The site on this bacterial response regulator transcription factor poses a problem of mixed chemistry. Exposed hydrophobic side chains lie among arginines and polar backbone groups, so a binder must cover greasy surface while compensating for the water it displaces from polar atoms. Here the binder is a helical miniprotein of 90 residues. Every structure and binding outcome described is computed, and none is measured.

Target sequence: MKRILIVTQHADNFSKLAMGLSAEKANDIIWVNSVAAARSAAFSLLDLIIIDENLEGRSGLSIAKDMIRVNALAQLALVSELSPEEFHEAAEGLGVLAKLPPHPDEKDAERLLNALMALS

Starting binder sequence: MNLEDLTEEDLEEFELYFIPKELLTRLAEVMREAEELEEETEEELEERARRIQEIYEEIRRKKGFESYDEFLESYFRYKRLRLEFYRRRR

Computed backbone of the complex, before any changes:
Amino acid sequence: MKRILIVTQHADNFSKLAMGLSAEKANDIIWVNSVAAARSAAFSLLDLIIIDENLEGRSGLSIAKDMIRVNALAQLALVSELSPEEFHEAAEGLGVLAKLPPHPDEKDAERLLNALMALS
Amino acid sequence: MNLEDLTEEDLEEFELYFIPKELLTRLAEVMREAEELEEETEEELEERARRIQEIYEEIRRKKGFESYDEFLESYFRYKRLRLEFYRRRR
């Protein structure tokens, strides 16, 4: 069972991703829609934290930097429209598992789960 | 460090070097306590958060880092290297 936190005020954009992540019925998806709630949830055992590109006027990258100070165990996936090269430079030092498109889908979910299992 | 020369065994040892397995287990156990509490109060959350931060501080001290930020930078460099190793094998 994987415990997955999704940080967004636009949950509708993540419905396909969430369905794909729940395909193996043991996975638990936790939704939060504020930075404060994300921080509180990050003190829990989490396998993956998925952060929208923006929330409450902050970039997902900025929020990710806060989250890793709370939870060093969880993997990160960030929504970004940056090119792969631009994202790699911007996310350097965060240990991000994956970049996600703005409307991630079941294929994105499969890639995330495969990467999580490969890291064991 | 040359990532192409690292084995999975080398990376596993590198990971253990940065965060001792005992401390990872303790950290996971404290974090898992949230699953046993259906309704954690703010006071209970703050206490558990403090216990988690104490474990991070113990890691910092044992590894000889001068600050928590220095520890994080080292640890996330290791995580990035492990991801690069994984991506090259796929």
């Amino acid at each position: 069972m994987k415990r997955i936190l999704i940080v967004t005020q636009h949950a509708d954009n993540f419905s396909k991703l969430a369905m794909g992540l729940s395909a193996e019925k043991a996975n638990d998806i936790i939704w939060v829609n504020s930075v404060a709630a994300a921080r509180s949830a990050a003190f829990s055992l989490l396998d993956l934290i998925i952060i929208d590109e923006n929330l409450e006027g902050r970039s997902g990258l900025s929020i990710a930097k806060d989250m890793i100070r709370v939870n060093a165990l969880a993997q990160l996936a960030l929504v970004s429209e940056l090119s792969p090269e631009e994202f790699h430079e911007a996310a350097e030092g965060l240990g991000v598992l994956a970049k996600l498109p703005p409307h991630p889908d079941e294929k994105d979910a499969e890639r995330l789960l495969n990467a999580l299992m490969a890291l064991s | 460090m040359n990532l192409e020369d690292l084995t999975e065994e080398d990376l596993e040892e590198f990971e253990l070097y940065f965060i001792p397995k005992e401390l990872l287990t303790r950290l996971a156990e404290v974090m898992r306590e949230a699953e046993e509490l259906e309704e954690e109060t703010e006071e209970e959350l703050e206490e558990r958060a403090r216990r988690i931060q104490e474990i991070y501080e113990e890691i910092r001290r044992k590894k000889g880092f001068e600050s928590y930020d220095e520890f994080l930078e080292s640890y996330f460099r290791y995580k990035r290297l492990r991801l690069e190793f994984y991506r090259r094998r796929r």

In the starting model, binder helix 2 lies against target Leu45 and Leu73, and helix 3 covers target Phe43. Helix 4 runs from target Arg69 past Ala72 and Leu97 to Leu119. Each variant is made from, and compared with, the current lead, which is initially the starting design.

## Variant 1: R48Y+Y86V

With R48Y+Y86V, predicted binding is reduced, and neither edit is kept. In the starting design, Arg48 of binder helix 3 lies against target Phe43 and hydrogen-bonds to its backbone, while Tyr86 of helix 4 covers target Ala115 and Ala118. Tyrosine lacks arginine's flexible reach, and valine offers less surface than an aromatic ring. The variant cannot be placed reliably on the target, however, and either edit could be responsible.

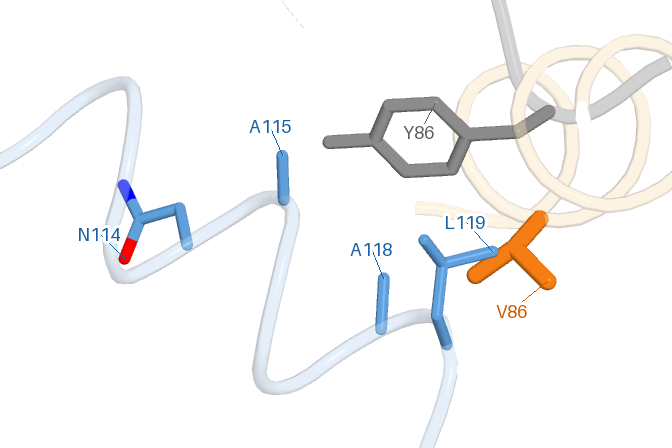
Y86V near target Asn114, Ala115, Ala118 and Leu119, with the old side chain in gray, the new one in orange and target residues in blue. Only one of the repeated predictions is pictured each time, with dashes for its possible hydrogen bonds; a bond that most other predictions lack is treated as absent in the text.

## Variant 2: F76Q

F76Q improves predicted binding and becomes the current lead. Phe76 of binder helix 4 contacts target Ile68, Ala72 and Leu94. Glutamine still rests against Ile68 and Leu94 but also hydrogen-bonds to the Ala72 backbone, and binder Tyr75 gains contact with target Leu73. The amide probably helps by satisfying a backbone group that a phenyl ring can only cover.

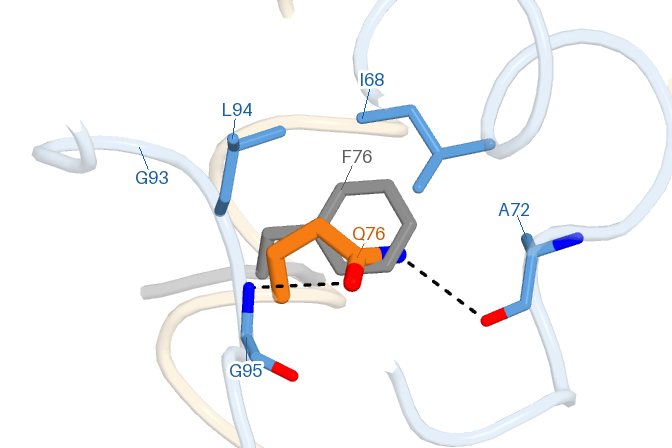
F76Q among target Ile68, Ala72 and Leu94.

## Variant 3: E35I

Computed binding goes down with E35I, so the edit is dropped. Glu35 of binder helix 2 lies along target Arg3 and forms a salt bridge with it, whereas isoleucine finds no consistent partner. Losing the charge pair with nothing in its place is the likely cost.

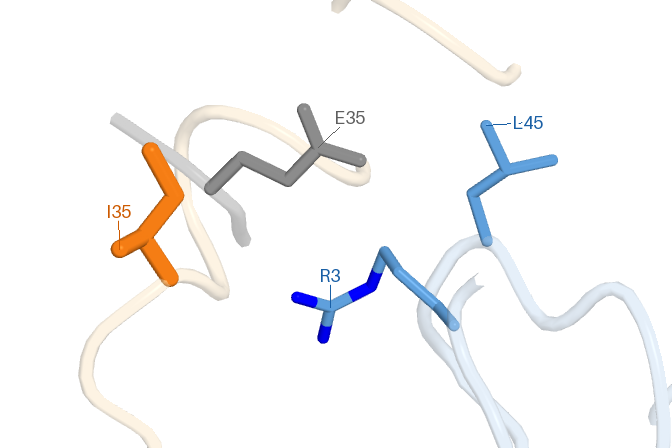
E35I with target Arg3 and Leu45.

## Variant 4: Y56Q

Y56Q leaves predicted binding essentially unchanged, and the current lead retains tyrosine. Tyr56 of binder helix 3 touches target Val70 and Ala72 and hydrogen-bonds to their backbones. Glutamine bonds to the backbone of target Arg69 instead. Binder Tyr68 loses its hold on that arginine and binder Gln76 loses its bond to target Ala72, while binder Met31 reaches target Phe43. The new contacts appear to offset the losses.

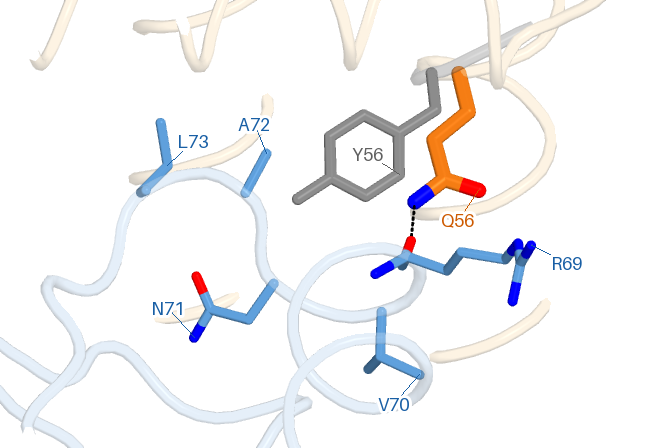
Y56Q beside the target segment from Arg69 to Leu73.

## Variant 5: E35D

The modelled interaction is about as strong with E35D, which is not carried forward. Aspartate preserves the salt bridge to target Arg3 but gives up glutamate's packing against it. The backbone hydrogen bond between binder Met31 and target Leu45 also disappears. Set beside E35I, this suggests that charge matters more here than side-chain length.

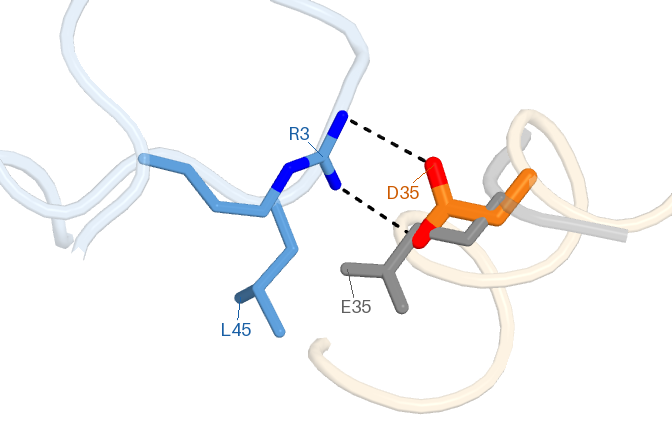
E35D with target Arg3 and Leu45.

## Variant 6: M31F

M31F weakens the modelled interaction and is discarded. Met31 of binder helix 2 sits among target Ser44, Leu45 and Asn71, with its backbone hydrogen-bonded to that of Leu45. Phenylalanine retains all of this and adds target Phe43, but binder Tyr56 loses its bond to the target Val70 backbone. A rigid ring may fit less easily than flexible methionine and disturb its neighbours.

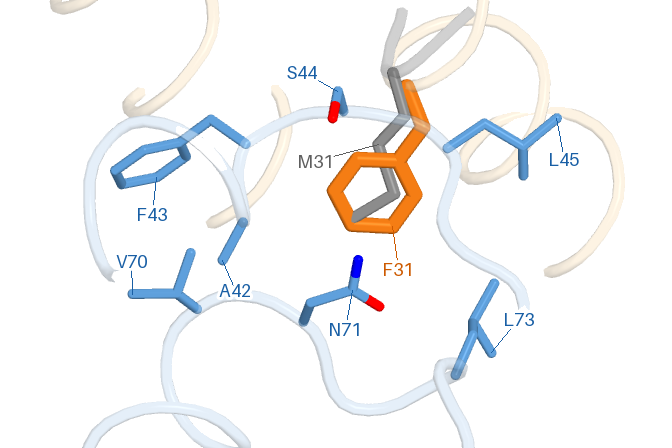
M31F among target Phe43, Ser44, Leu45, Val70 and Asn71.

## Variant 7: L24K

Computed binding goes up with L24K, making this the current lead. Leu24 of binder helix 2 rests on target Leu73, which lysine only grazes in this model, and binder Met31 gains contact with target Phe43. These changes do not clearly explain the gain. Lysine might suit a partly exposed position, where its charged tip can stay in water.

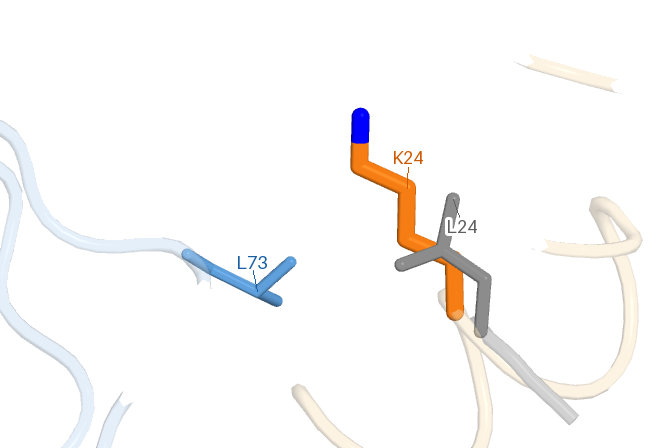
L24K beside target Leu73.

## Variant 8: R32F

R32F sharply reduces predicted binding and is rejected. Arg32 of binder helix 2 lies against target Leu45, whereas phenylalanine hardly reaches it. Arginine can lay its methylene groups on a leucine while keeping its charge solvated, an arrangement the ring presumably cannot copy. That lost contact alone does not readily account for so large a drop.

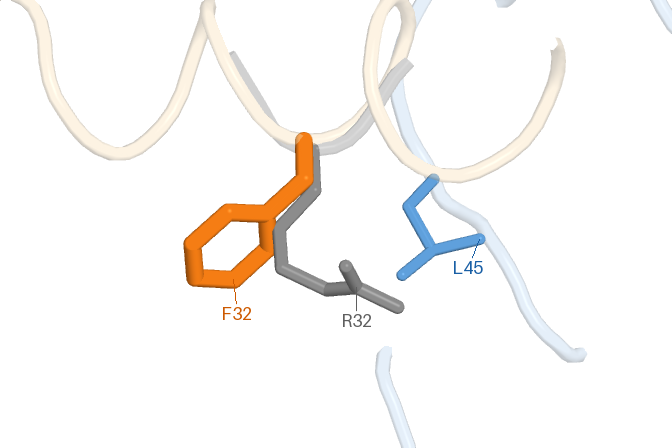
R32F beside target Leu45.

## Variant 9: L83R

With L83R, the modelled interaction gets weaker, and the current lead stands. Leu83 of binder helix 4 contacts target Leu97 and Leu119. Arginine maintains both contacts and hydrogen-bonds to the target Val96 backbone, but binder Arg87 loses its bond to the target Leu97 backbone. Arginines one helical turn apart may crowd or repel each other.

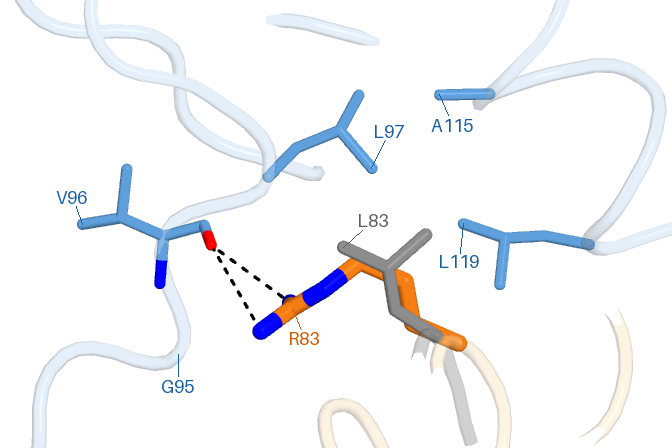
L83R near target Val96, Leu97 and Leu119.

## Variant 10: L27P+R48I+L83W

Computed binding falls steeply with L27P+R48I+L83W, and all three edits are dropped. In the current lead, binder Leu27 contacts target Leu73, binder Arg48 engages target Phe43, and binder Leu83 meets target Leu97 and Leu119. No dependable bound arrangement emerges for the variant. Proline could distort helix 2, isoleucine cannot supply arginine's hydrogen bond, and tryptophan may be too bulky, but their effects cannot be separated.

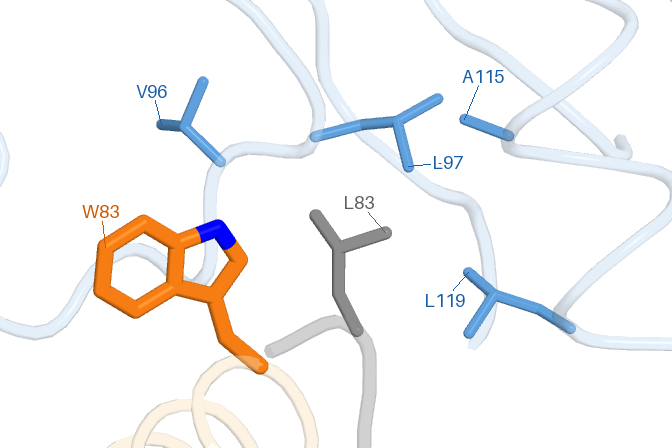
L83W near target Val96, Leu97, Ala115 and Leu119, with the variant superimposed on the earlier design's pose.

## Variant 11: L83Q

Predicted binding is improved by L83Q, which joins the current lead. Glutamine preserves leucine's contacts with target Leu97 and Leu119 and adds hydrogen bonds to target Gln75 and the target Gly95 backbone. Binder Arg87 loses its backbone bond just as it does with L83R, so that loss cannot by itself explain the earlier result. A compact, neutral amide seems to match the nearby polar groups better than arginine does.

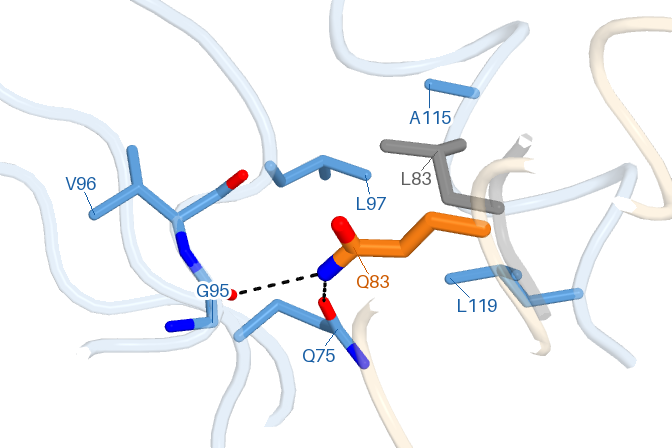
L83Q among target Gln75, Gly95, Leu97 and Leu119.

## Variant 12: A28Q+A49K

A28Q+A49K strengthens the modelled interaction, and both edits are carried forward. On binder helix 2, Ala28 scarcely reaches target Leu45, while glutamine spans target Leu45 and Leu73. On helix 3, Lys49 contacts target Phe43 as alanine does. The binder's own Leu45 loses contact with target Ser40 and Phe43, and binder Arg32 comes close to the like-charged target Arg3. Better coverage of the target leucines may outweigh these costs, although neither edit is tested alone.

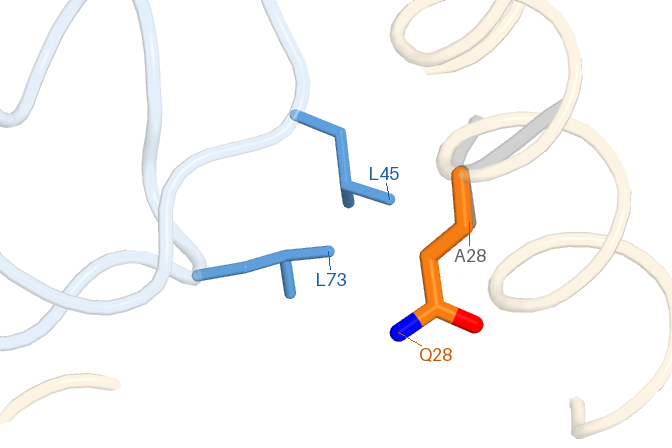
A28Q with target Leu45 and Leu73.

## Variant 13: Q28R+M31A+Y75Q

Predicted binding is greatly reduced with Q28R+M31A+Y75Q, and the variant is set aside. The new side chains at binder positions 28 and 75 keep target Leu45 and Ala72, respectively, but both lose target Leu73, as do binder Lys24 and Leu27. Alanine at binder position 31 retains only glancing contacts and lacks the backbone bond to target Leu45. Although binder Ile19 now reaches target Leu73, the combined edits probably strip too much packing from this patch.

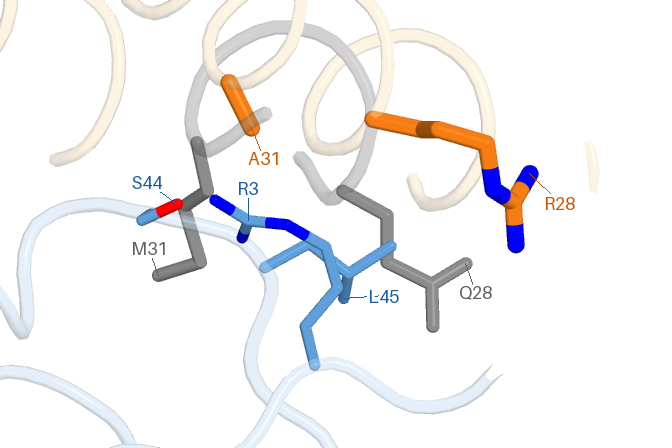
M31A and Q28R near target Arg3, Ser44 and Leu45, with the old binder superimposed on the new pose.

## Variant 14: Q83L

The reversion Q83L lowers computed binding, so glutamine stays. Leucine still touches target Leu97 but cannot form the hydrogen bonds to target Gln75 and Gly95. This mirrors variant 11 and supports the inference that those bonds give glutamine its advantage.

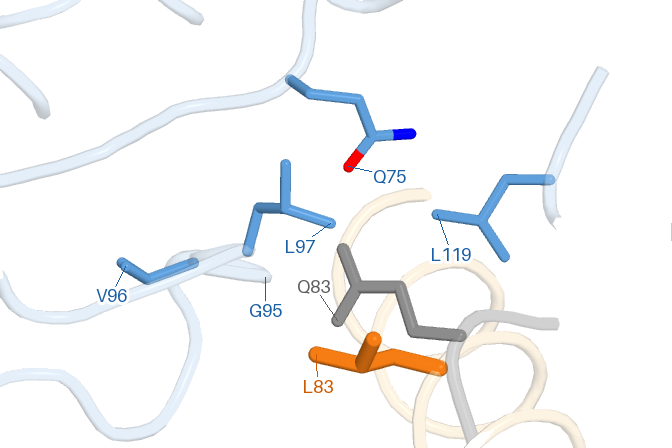
Q83L among target Gln75, Gly95, Leu97 and Leu119.

## Variant 15: R48L

R48L makes the modelled interaction much weaker and is not kept. Binder Arg48 hydrogen-bonds to the target Phe43 backbone, whereas leucine makes no lasting contact. Binder Lys24 and Gln28 also lose their packing against target Leu73, suggesting that the arginine helps seat helix 2 as well as its own helix. Replacing it may therefore contribute to the losses in variants 1 and 10.

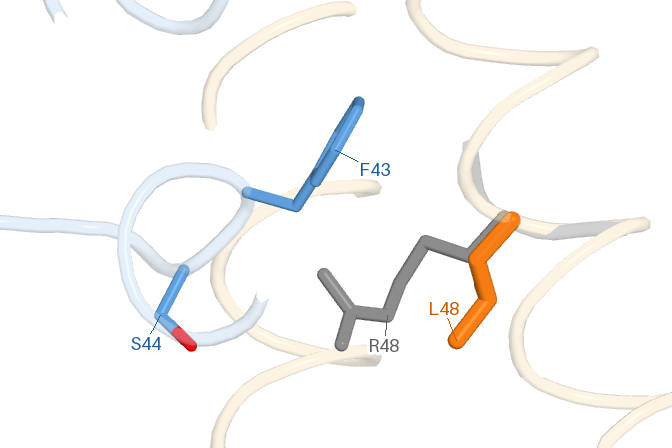
R48L beside target Phe43 and Ser44.

## Variant 16: E35I+Q53Y

Computed binding holds roughly steady with E35I+Q53Y, and neither edit is adopted. Binder Ile35 forfeits the salt bridge but this time lies against target Arg3 and Leu45. On binder helix 3, Gln53 only brushes target Phe43, while tyrosine packs against it and hydrogen-bonds to the target Arg69 backbone. Since E35I alone is unfavourable in an earlier lead, the tyrosine may be compensating, though isoleucine's new contacts could also contribute.

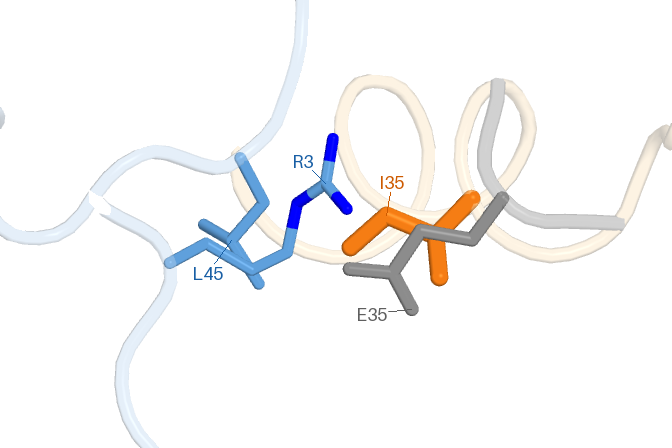
E35I near target Arg3 and Leu45.

## Variant 17: V30T

V30T makes no appreciable difference to predicted binding, and valine is retained. Neither side chain at this position in binder helix 2 contacts the target consistently. Their similar size and branching probably make the exchange easy to accommodate.

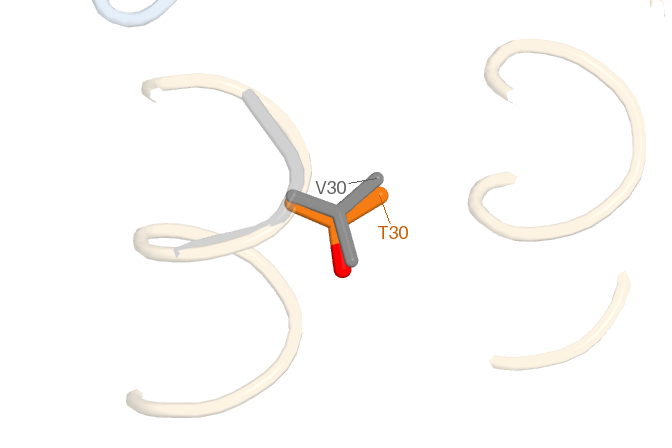
V30T, with no target residue near enough to be drawn.

## Variant 18: Y17R+Y68F+R90Q

With Y17R+Y68F+R90Q, computed binding goes up, and the variant becomes the current lead. Position 17 of binder helix 1 has no stable target contact before or after. On helix 4, Phe68 keeps tyrosine's packing against target Arg69 but loses the hydrogen bond to its backbone, and binder Phe71 gains contact with target Ala72. At the binder's end, Gln90 skims target Asn114 and Ala118, where arginine has no steady partner. The contacts offer no clear explanation, and no single edit can be credited.

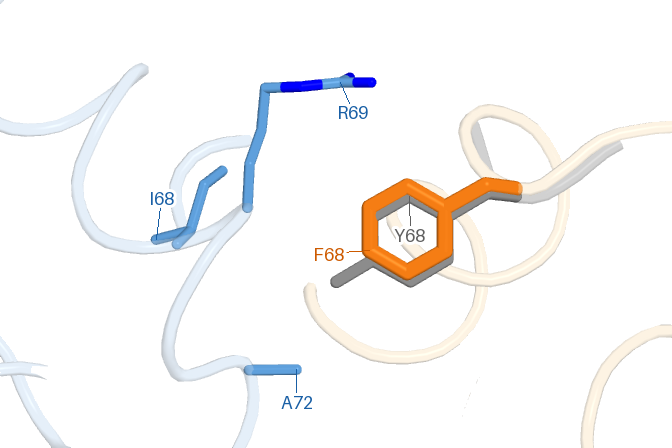
Y68F beside target Ile68, Arg69 and Ala72.

## Variant 19: L27F

L27F causes a large drop in predicted binding, so leucine remains. Leu27 of binder helix 2 contacts target Leu73, and phenylalanine extends to target Leu45 as well. Binder Leu23 and Lys49 also gain contacts. However, binder Gln28 loses target Leu73, and binder Met31 loses both target Phe43 and its backbone bond to target Leu45. The larger ring seems to gain surface by displacing well-seated neighbours.

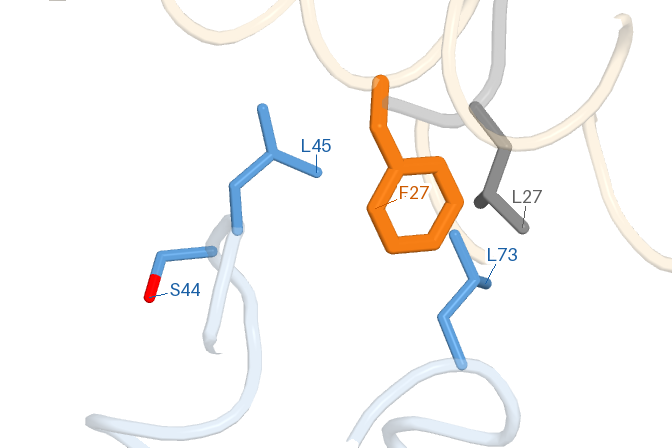
L27F near target Ser44, Leu45 and Leu73.

## What the target wants from a binder

The best design overall is variant 18, which carries Y17R+L24K+A28Q+A49K+Y68F+F76Q+L83Q+R90Q. Its predicted binding is much improved over the start, and its interface is modelled with confidence.

Final binder sequence: MNLEDLTEEDLEEFELRFIPKELKTRLQEVMREAEELEEETEEELEERKRRIQEIYEEIRRKKGFESFDEFLESYQRYKRLRQEFYRRRQ

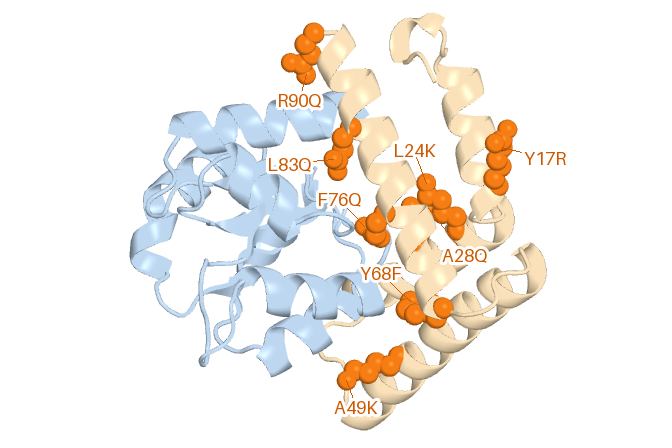
The whole final complex, with the target in pale blue, the binder in pale orange and side chains that differ from the start as orange spheres.

Over target Leu45 and Leu73, the predictions favor aliphatic or flexible side chains, supplied by binder Lys24, Leu27, Gln28, Met31 and Arg32. They also favor binder Arg48 at the target Phe43 backbone and an acidic residue at binder position 35 opposite target Arg3, although other contacts may substitute for that salt bridge.

Along the target loops around Ala72 and Gly95, the preferred side chains both pack and hydrogen-bond, notably glutamine at binder positions 76 and 83. Binder Tyr56, Lys79, Arg80 and Arg82 also bond to target backbone, and binder Asp69 pairs with target Arg69. Of these, only position 56 is varied, and it tolerates glutamine.

The predictions disfavor phenylalanine at binder positions 27, 31 and 32, replacement of binder Arg48, and arginine or leucine in place of binder Gln83. Added hydrophobic bulk is generally a poor trade in these models, which favor side chains that cover the target's leucines while satisfying the polar groups beside them.